# Designing a nanobody against the kinase RsbW

A phenylalanine on a helix, flanked by aspartate and serine, is the landmark of this site on the serine-protein kinase RsbW from a Chlamydiota bacterium. Around it, greasy side chains mingle with acidic and basic ones.

Target sequence: MTSSTRSFPTDLSILPHILSWVRKQVEDTPLDFSDKMRIELALEEAVVNMIQHGTAKKFTLICRHKPNREIEFELSDQGDSFNPLTHPERQNKDLPIEEIEVGGVGLPLMKKCMDALFYRREGEKNILTMVKNI

Starting nanobody: QVQLQESGGGLVQAGGSLRLSCAASGSIEGVRGAGWYRQAPGKEREQVAGIFSDDSKDYADSVKGRFTISRDNDTVYLQMNSLKPEDTAVYYCAAIVFLRGGGPYIFEYWGQGTQVTVSS

Computed backbone of the complex, before any changes:
């Protein structure tokens, strides 16, 4: 098992750097290109969601690679309690264009891209765990 | 709707080279990556190479050092060098599109495939 950790400010302008770090973690896995891209998209949505709905000024990503089993990302912050897995998505209305979803990345995308998602509040930390089987 | 079309396949002797092209029916926003897959008769489809929107690249171990993926605007290429009989397959291009407007959607688009045959 290997583990990598990096902290980032809660600032959308650094999203490309966050995603570059994520891609480096999956680079040496046996996952195919599509699965690697799906992990990156799930992490992008989790980070954007935390920045838009959370109160922390920084957060930490931990990647744990368990060879032949899984790759796990853990996103943690010390902001106010916020569970992204139970936060309701914005709702489409019945009208075509005026009713499109605005903002908000939903739990459906993260579930589509990852094999397991867990949230916990530990002391003053929000911790979201995202798992992809290998 | 976006349609992908492969070209550049054909018959080539072992050790030879081919260049595959994949063109989309137009420019689209939200392409996060594109890639090449192949399927030999009686086998499962497998990844060959992928290219991300920032031009970083990923290759199957079986083609590293022999194949090169690249992109020029709306066209994705696969340069195949030092071809072997085991590279014989139908090659498919695919694109992954992520759209945030109107909801977060992932779409996969596939071409119809081009035959590559490598004779010994």
């Amino acid at each position: 098992m290997t583990s990598s950790t990096r902290s980032f400010p809660t600032d959308l302008s650094i999203l490309p750097h966050i995603l570059s770090w994520v891609r480096k973690q999956v680079e040496d896995t046996p996952l195919d290109f599509s699965d690697k891209m799906r992990i990156e998209l799930a992490l992008e949505e989790a980070v954007v969601n935390m920045i838009q709905h959370g109160t922390a000024k920084k957060f930490t990503l931990i990647c744990r690679h368990k060879p032949n089993r899984e790759i796990e990302f853990e996103l943690s912050d010390q902001g106010d309690s916020f569970n992204p897995l139970t936060h309701p998505e914005r709702q489409n209305k019945d009208l075509p264009i005026e009713e499109i979803e605005v903002g908000g990345v939903g739990l459906p995308l993260m579930k589509k891209c990852m094999d397991a998602l867990f949230y916990r509040r530990e002391g003053e930390k929000n911790i979201l765990t995202m798992v992809k089987n290998i | 709707q976006v349609q992908l079309q492969e070209s550049g396949g054909g018959l080539v002797q072992a050790g030879g080279s081919l260049r595959l092209s994949c063109a989309a029916s137009g420019s689209i926003e939200g392409v996060r990556g594109a890639g090449w897959y192949r399927q030999a008769p009686g086998k499962e489809r497998e990844q060959v190479a992928g290219i991300f929107s920032d031009d970083s690249k990923d290759y199957a171990d079986s083609v590293k050092g022999r194949f090169t993926i690249s992109r020029d605007n709306d066209t994705v290429y696969l340069q195949m060098n030092s071809l072997k009989p085991e590279d014989t397959a139908v090659y498919y291009c695919a694109a992954i599109v992520f759209l945030r407007g109107g909801g977060p959607y992932i779409f996969e688009y596939w071409g119809q495939g081009t035959q590559v045959t490598v004779s010994s």

All structures here are computed, and every effect on binding is estimated from those models rather than measured. Numbering runs sequentially along each chain instead of following an antibody scheme.

That phenylalanine, the target's F33, initially meets the binder's Q47, F52 and I96. The binder's F98 and I106 cover the target's L41 and L109, with salt bridges nearby. Each variant makes replacements in the incumbent, the best nanobody so far, and is compared with it.

## F to E at position 98, E to N at position 108

What happens when CDR3 takes both replacements? The pair is predicted to be severely damaging, and no reliable pose emerges. In the incumbent, F98 covers the target's L41 and L109, while E108 bonds to the target's S34 and R38. Putting charge against leucines and removing a salt bridge could each be costly.

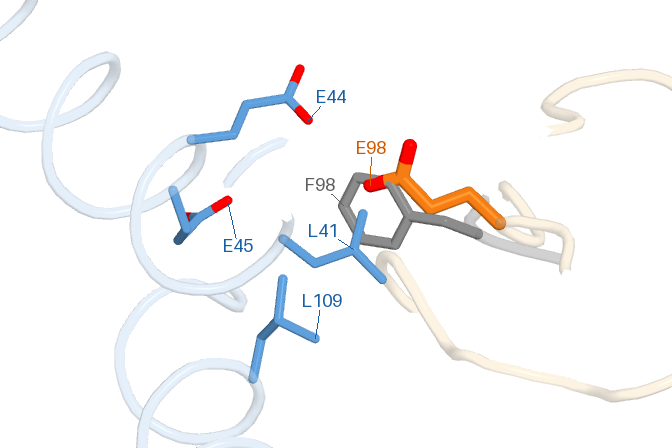
F to E at position 98 near L41, E44, E45 and L109, with the old side chain gray, the new one orange and target residues blue. The close-ups each come from a single predicted structure, whose polar contacts are dashed; a bond that most other predictions lack is treated as absent in the text.

## G to R at position 102, I to L at position 106

How does CDR3 fare with an added charge and a leucine? This variant is predicted to be advantageous and becomes the incumbent. Position 106 keeps the target's L109 but trades L41 for R38. G102 grazes the target's E101, whereas R102 brushes E98, E99 and I100. Positive charge may suit that acidic stretch, but neither replacement is tested alone.

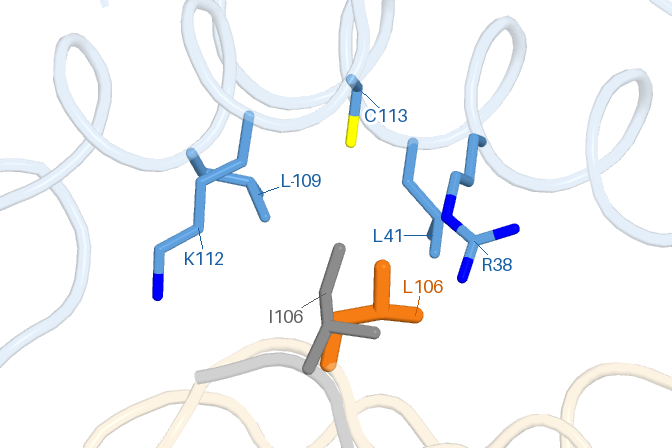
I to L at position 106, with the target's R38, L41, L109, K112 and C113.

## A to I at position 34, R to N at position 100

What follows from enlarging a CDR1 residue and shortening one in CDR3? The prediction is that this is damaging. Position 34 only grazes the target's F33 either way. R100 forms salt bridges with the target's E44 and E45, while N100 merely brushes V102, making the lost charge the likelier cause.

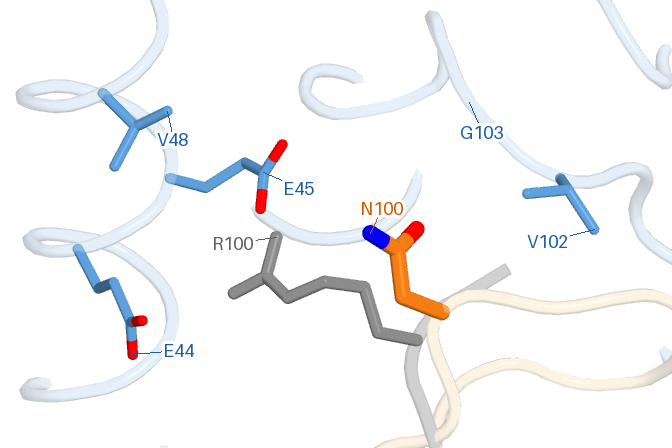
R to N at position 100, with the target's E44, E45 and V102.

## D to L at position 58

Can a greasy side chain stand in for this CDR2 acid? Leucine is predicted to be damaging. It packs against the target's F33 but gives up the aspartate's salt bridge to K36, and the packing apparently does not repay that loss.

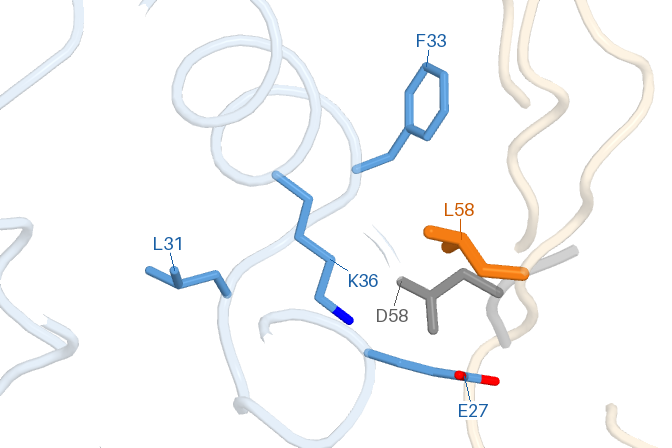
D to L at position 58, with the target's F33 and K36.

## F to P at position 98, R to K at position 100

How do proline and lysine serve in CDR3? Together they are predicted to be heavily damaging, leaving no trustworthy pose. Lysine keeps the charge that R100 offers the target's E44 and E45. Proline restricts the backbone and removes the ring covering the target's L41 and L109, so it is the stronger suspect, though not isolated.

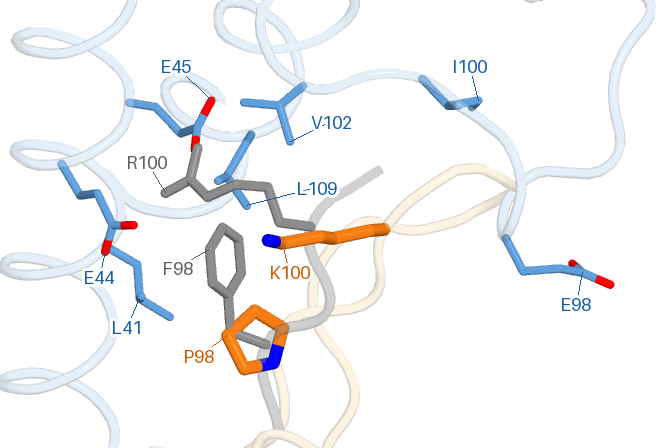
R to K at position 100 and F to P at position 98, laid onto the earlier pose, with the target's L41, E44, E45 and L109.

## R to S at position 100, G to S at position 103

What do two serines do to CDR3? They are predicted to be strongly damaging. Neither holds a steady contact, so R100's salt bridges and G103's backbone hydrogen bond to the target's E98 disappear. The binder's L106 also leaves the target's R38, suggesting a wider shift of the loop.

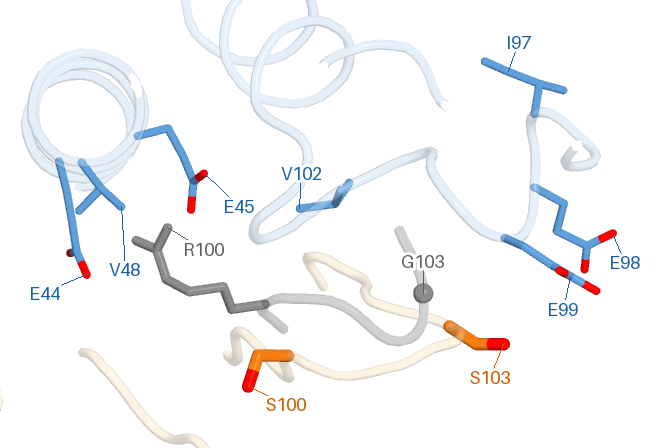
R to S at position 100 and G to S at position 103, with the target's E44, E45 and E98.

## A to I at position 34, F to Y at position 52

What if isoleucine in CDR1 accompanies tyrosine in CDR2? The combination is predicted to be advantageous, and both enter the incumbent. Position 34 still only grazes the target's F33, and Y52 packs on R23, F33 and M37 as phenylalanine does. The binder's R32 loses the target's M37. These contacts do not explain the gain.

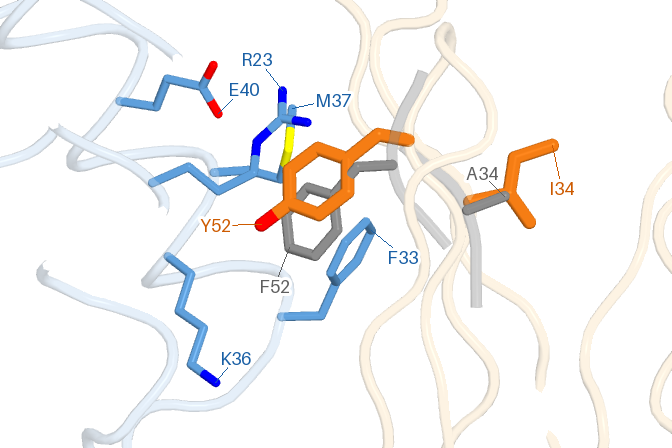
F to Y at position 52 and A to I at position 34, with the target's R23, F33, M37 and E40.

## I to S at position 34, D to N at position 58

How do neutral polar side chains perform here? This variant is predicted to be damaging. Position 34 stays marginal, but asparagine, despite resembling aspartate, loses the salt bridge to the target's K36 and finds no steady partner. The framework's Q47 also leaves the target's D32. The missing charge probably contributes.

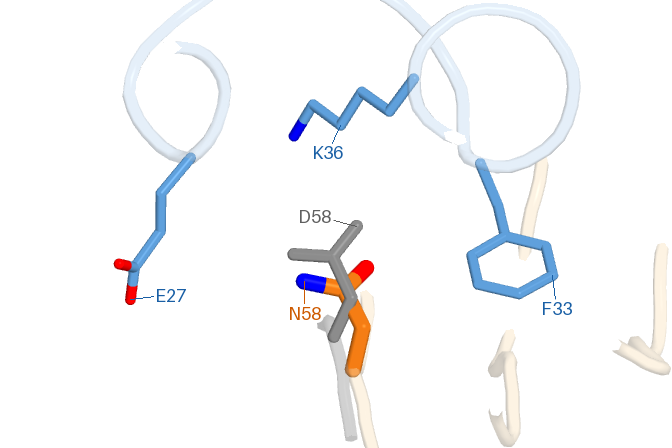
D to N at position 58, with the target's E27, F33 and K36.

## G to S at position 33

What does a small side chain do at this CDR1 glycine? Serine is predicted to be very damaging. Glycine lightly touches the target's F33 and M37, whereas serine packs on F33, as the binder's D58 now does too. Despite the added contact, the loop may need glycine's small size or backbone freedom.

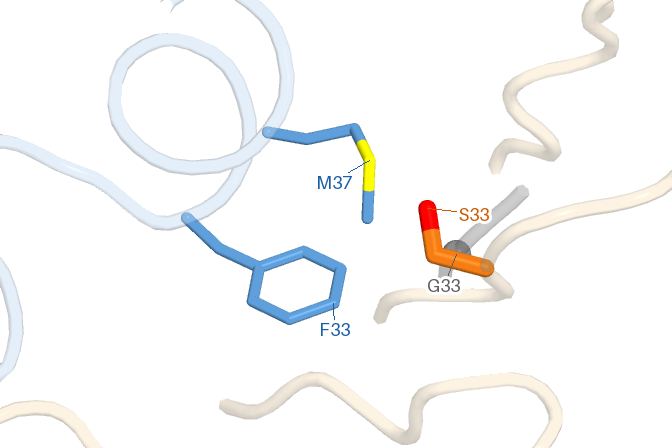
G to S at position 33, with the target's F33 and M37.

## I to T at position 96

Does polarity matter at the base of CDR3? Threonine is predicted to be tolerated, with essentially no change, and the incumbent stays. Both side chains branch near the backbone and pack on the target's M37, which may explain the tie.

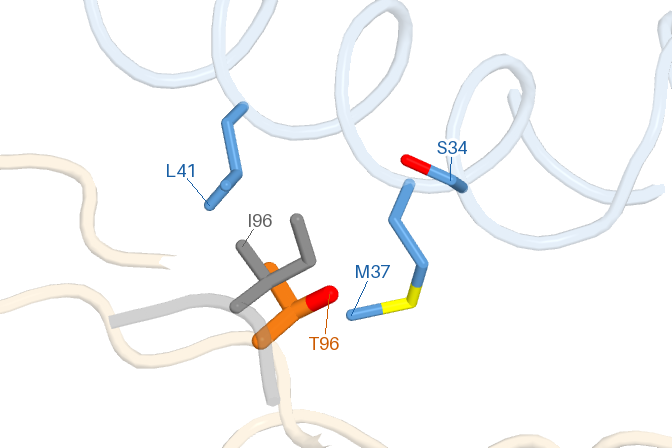
I to T at position 96, with the target's S34, M37 and L41.

## I to L at position 96

What about moving that branch outward? Leucine is predicted to be advantageous and is carried forward. It keeps the target's M37 and also reaches R38, while the binder's D58 gains packing on the target's F33 and K36. Its shape seems to seat the nanobody more snugly on this helix.

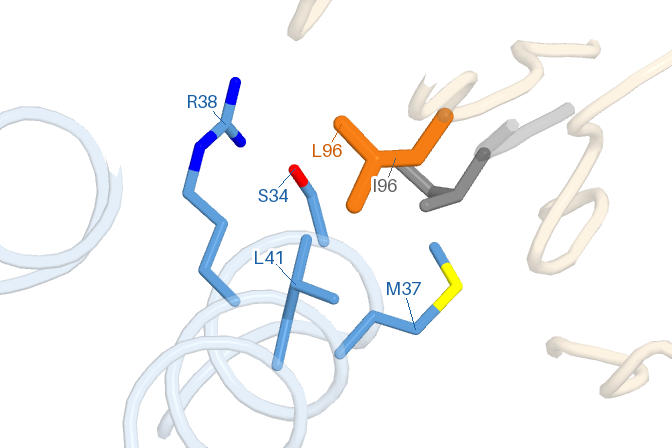
I to L at position 96, with the target's M37, R38 and L41.

## S to F at position 56, D to L at position 58

How does a greasier CDR2 fare? It is predicted to be severely damaging. F56 packs on the target's R23 in place of serine's hydrogen bond, and L58 keeps F33 but loses K36. The binder's Y105 gains the target's P108, yet packing seems a poor substitute for polar partners to these basic residues.

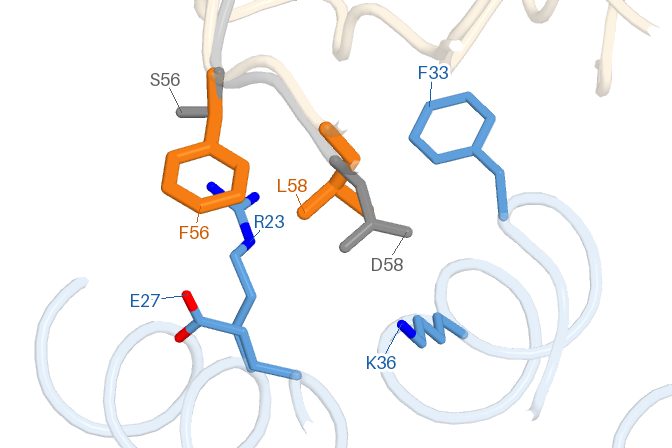
D to L at position 58 and S to F at position 56, with the target's R23, F33 and K36.

## R to L at position 100, G to V at position 101

And a greasier CDR3? The models predict this to be damaging. L100 trades arginine's salt bridge with the target's E45 for packing on V105. Where glycine grazes the target's N92 and I100, V101 packs on I97. The binder's P104 gains the target's V105, but its L106 loses L109. The new packing apparently fails to compensate.

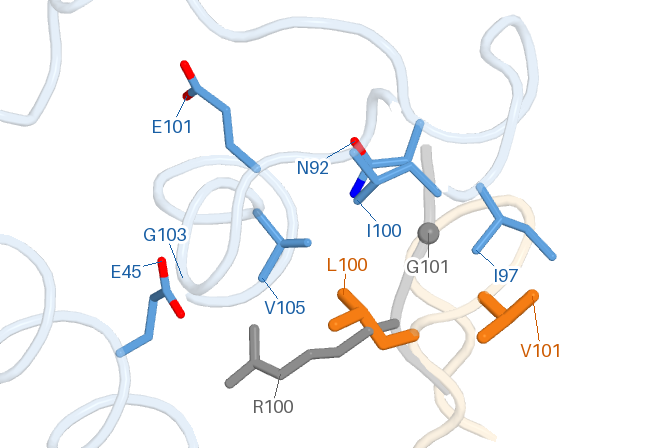
R to L at position 100 and G to V at position 101, with the target's E45, I97 and V105.

## G to A at position 33

What does a lone methyl group do here? Alanine is predicted to be highly damaging. It packs on the target's F33 and M37, and the binder's P104 gains E45, but the binder's D58, L96 and L106 lose packing on K36, R38 and K112, respectively. As with serine, a side chain here may disturb how the nanobody sits.

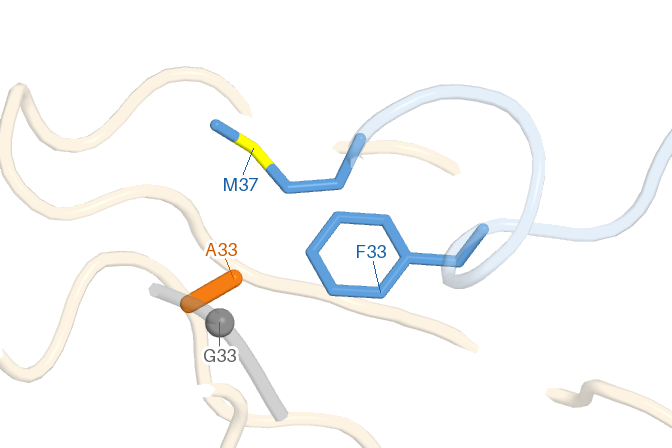
G to A at position 33, with the target's F33 and M37.

## Y to F at position 52

Does the tyrosine hydroxyl matter? Removing it is predicted to be strongly damaging. The ring still meets the target's R23, F33 and M37, while the binder's D58 leaves F33 and its S56 gains packing on R23. This isolates a preference for tyrosine in the incumbent, although no hydrogen bond accounts for it.

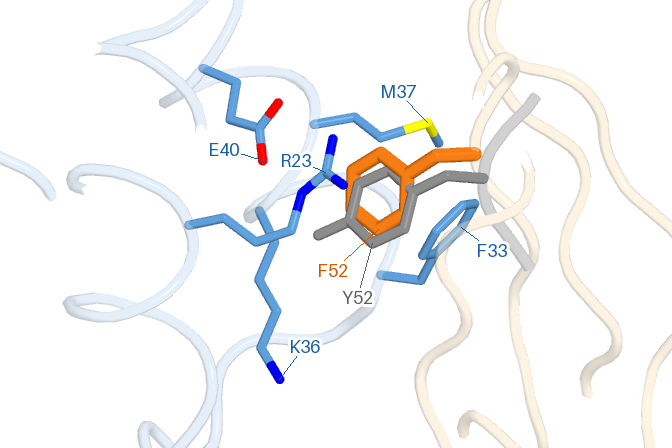
Y to F at position 52, with the target's R23, F33, M37 and E40.

## I to P at position 34, P to A at position 104

What happens when one proline is added and another removed? The result is predicted to be very damaging. P104 packs on the target's P108 and L109, whereas alanine only skims L109. Position 34 still grazes the target's F33. The binder's Y52 gains the target's E40, but S56 loses its hydrogen bond to R23. Either replacement could distort the backbone.

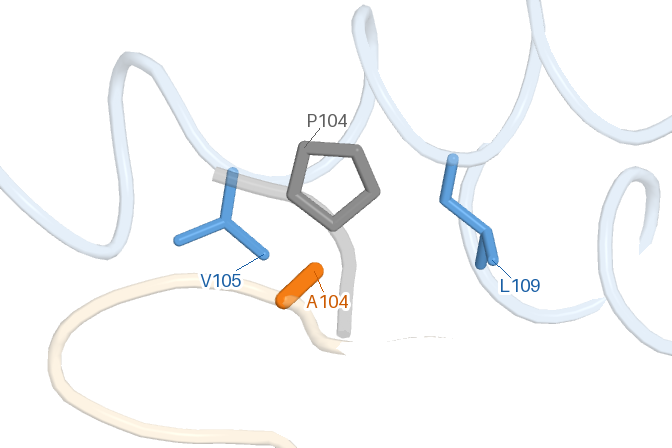
P to A at position 104, with the old binder laid onto the new pose, beside the target's V105 and L109.

## S to Y at position 56, R to Q at position 100

How do tyrosine in CDR2 and glutamine in CDR3 combine? They are predicted to be damaging. Y56 swaps serine's hydrogen bond to the target's R23 for packing and bonds to E27 instead. Q100 loses the salt bridge to the target's E45, and the binder's D58 loses packing on F33 and K36. These losses seem to outweigh the new bond.

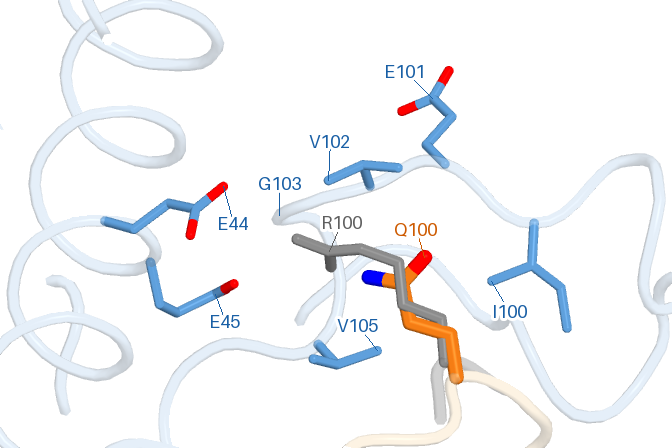
R to Q at position 100, with the target's E44, E45 and V105.

## D to S at position 58

Can a small hydroxyl side chain replace the acid? Serine is predicted to be severely damaging. It keeps the target's F33 but loses both packing and the salt bridge with K36. Together with leucine and asparagine, this points to a need for negative charge.

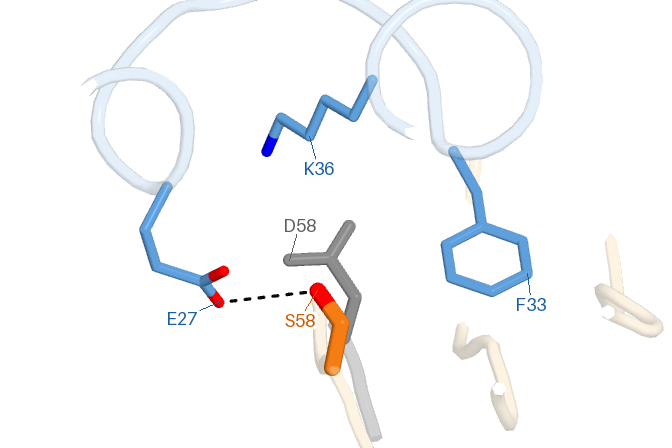
D to S at position 58, with the target's E27, F33 and K36.

## What this target wants

The best design carries A to I at position 34, F to Y at position 52, I to L at positions 96 and 106, and G to R at position 102. It is predicted to bind far better than the start, with moderate confidence in its interface.

Final nanobody: QVQLQESGGGLVQAGGSLRLSCAASGSIEGVRGIGWYRQAPGKEREQVAGIYSDDSKDYADSVKGRFTISRDNDTVYLQMNSLKPEDTAVYYCAALVFLRGRGPYLFEYWGQGTQVTVSS

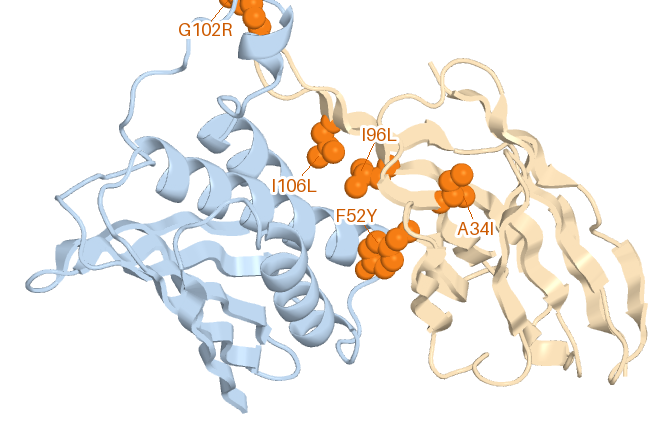
The whole final complex, with the target pale blue, the binder pale orange and side chains that differ from the start as orange spheres.

The predictions favor well-fitted packing bordered by complementary charges. Single replacements give the clearest support: the binder's Y52 against the target's R23, F33 and M37, L96 against M37 and R38, D58 paired with K36, and glycine at position 33.

Paired replacements suggest, less firmly, keeping the binder's hydrophobic F98, P104 and L106 around the target's L109, R100 opposite E45, E108 opposite R38, and a small polar S56 beside R23. The binder's R32 and D54, never varied, supply salt bridges to the target's E44 and R23.

The predictions argue against adding a side chain at binder position 33, dropping the hydroxyl at position 52, or trading salt bridges for extra hydrophobic contact.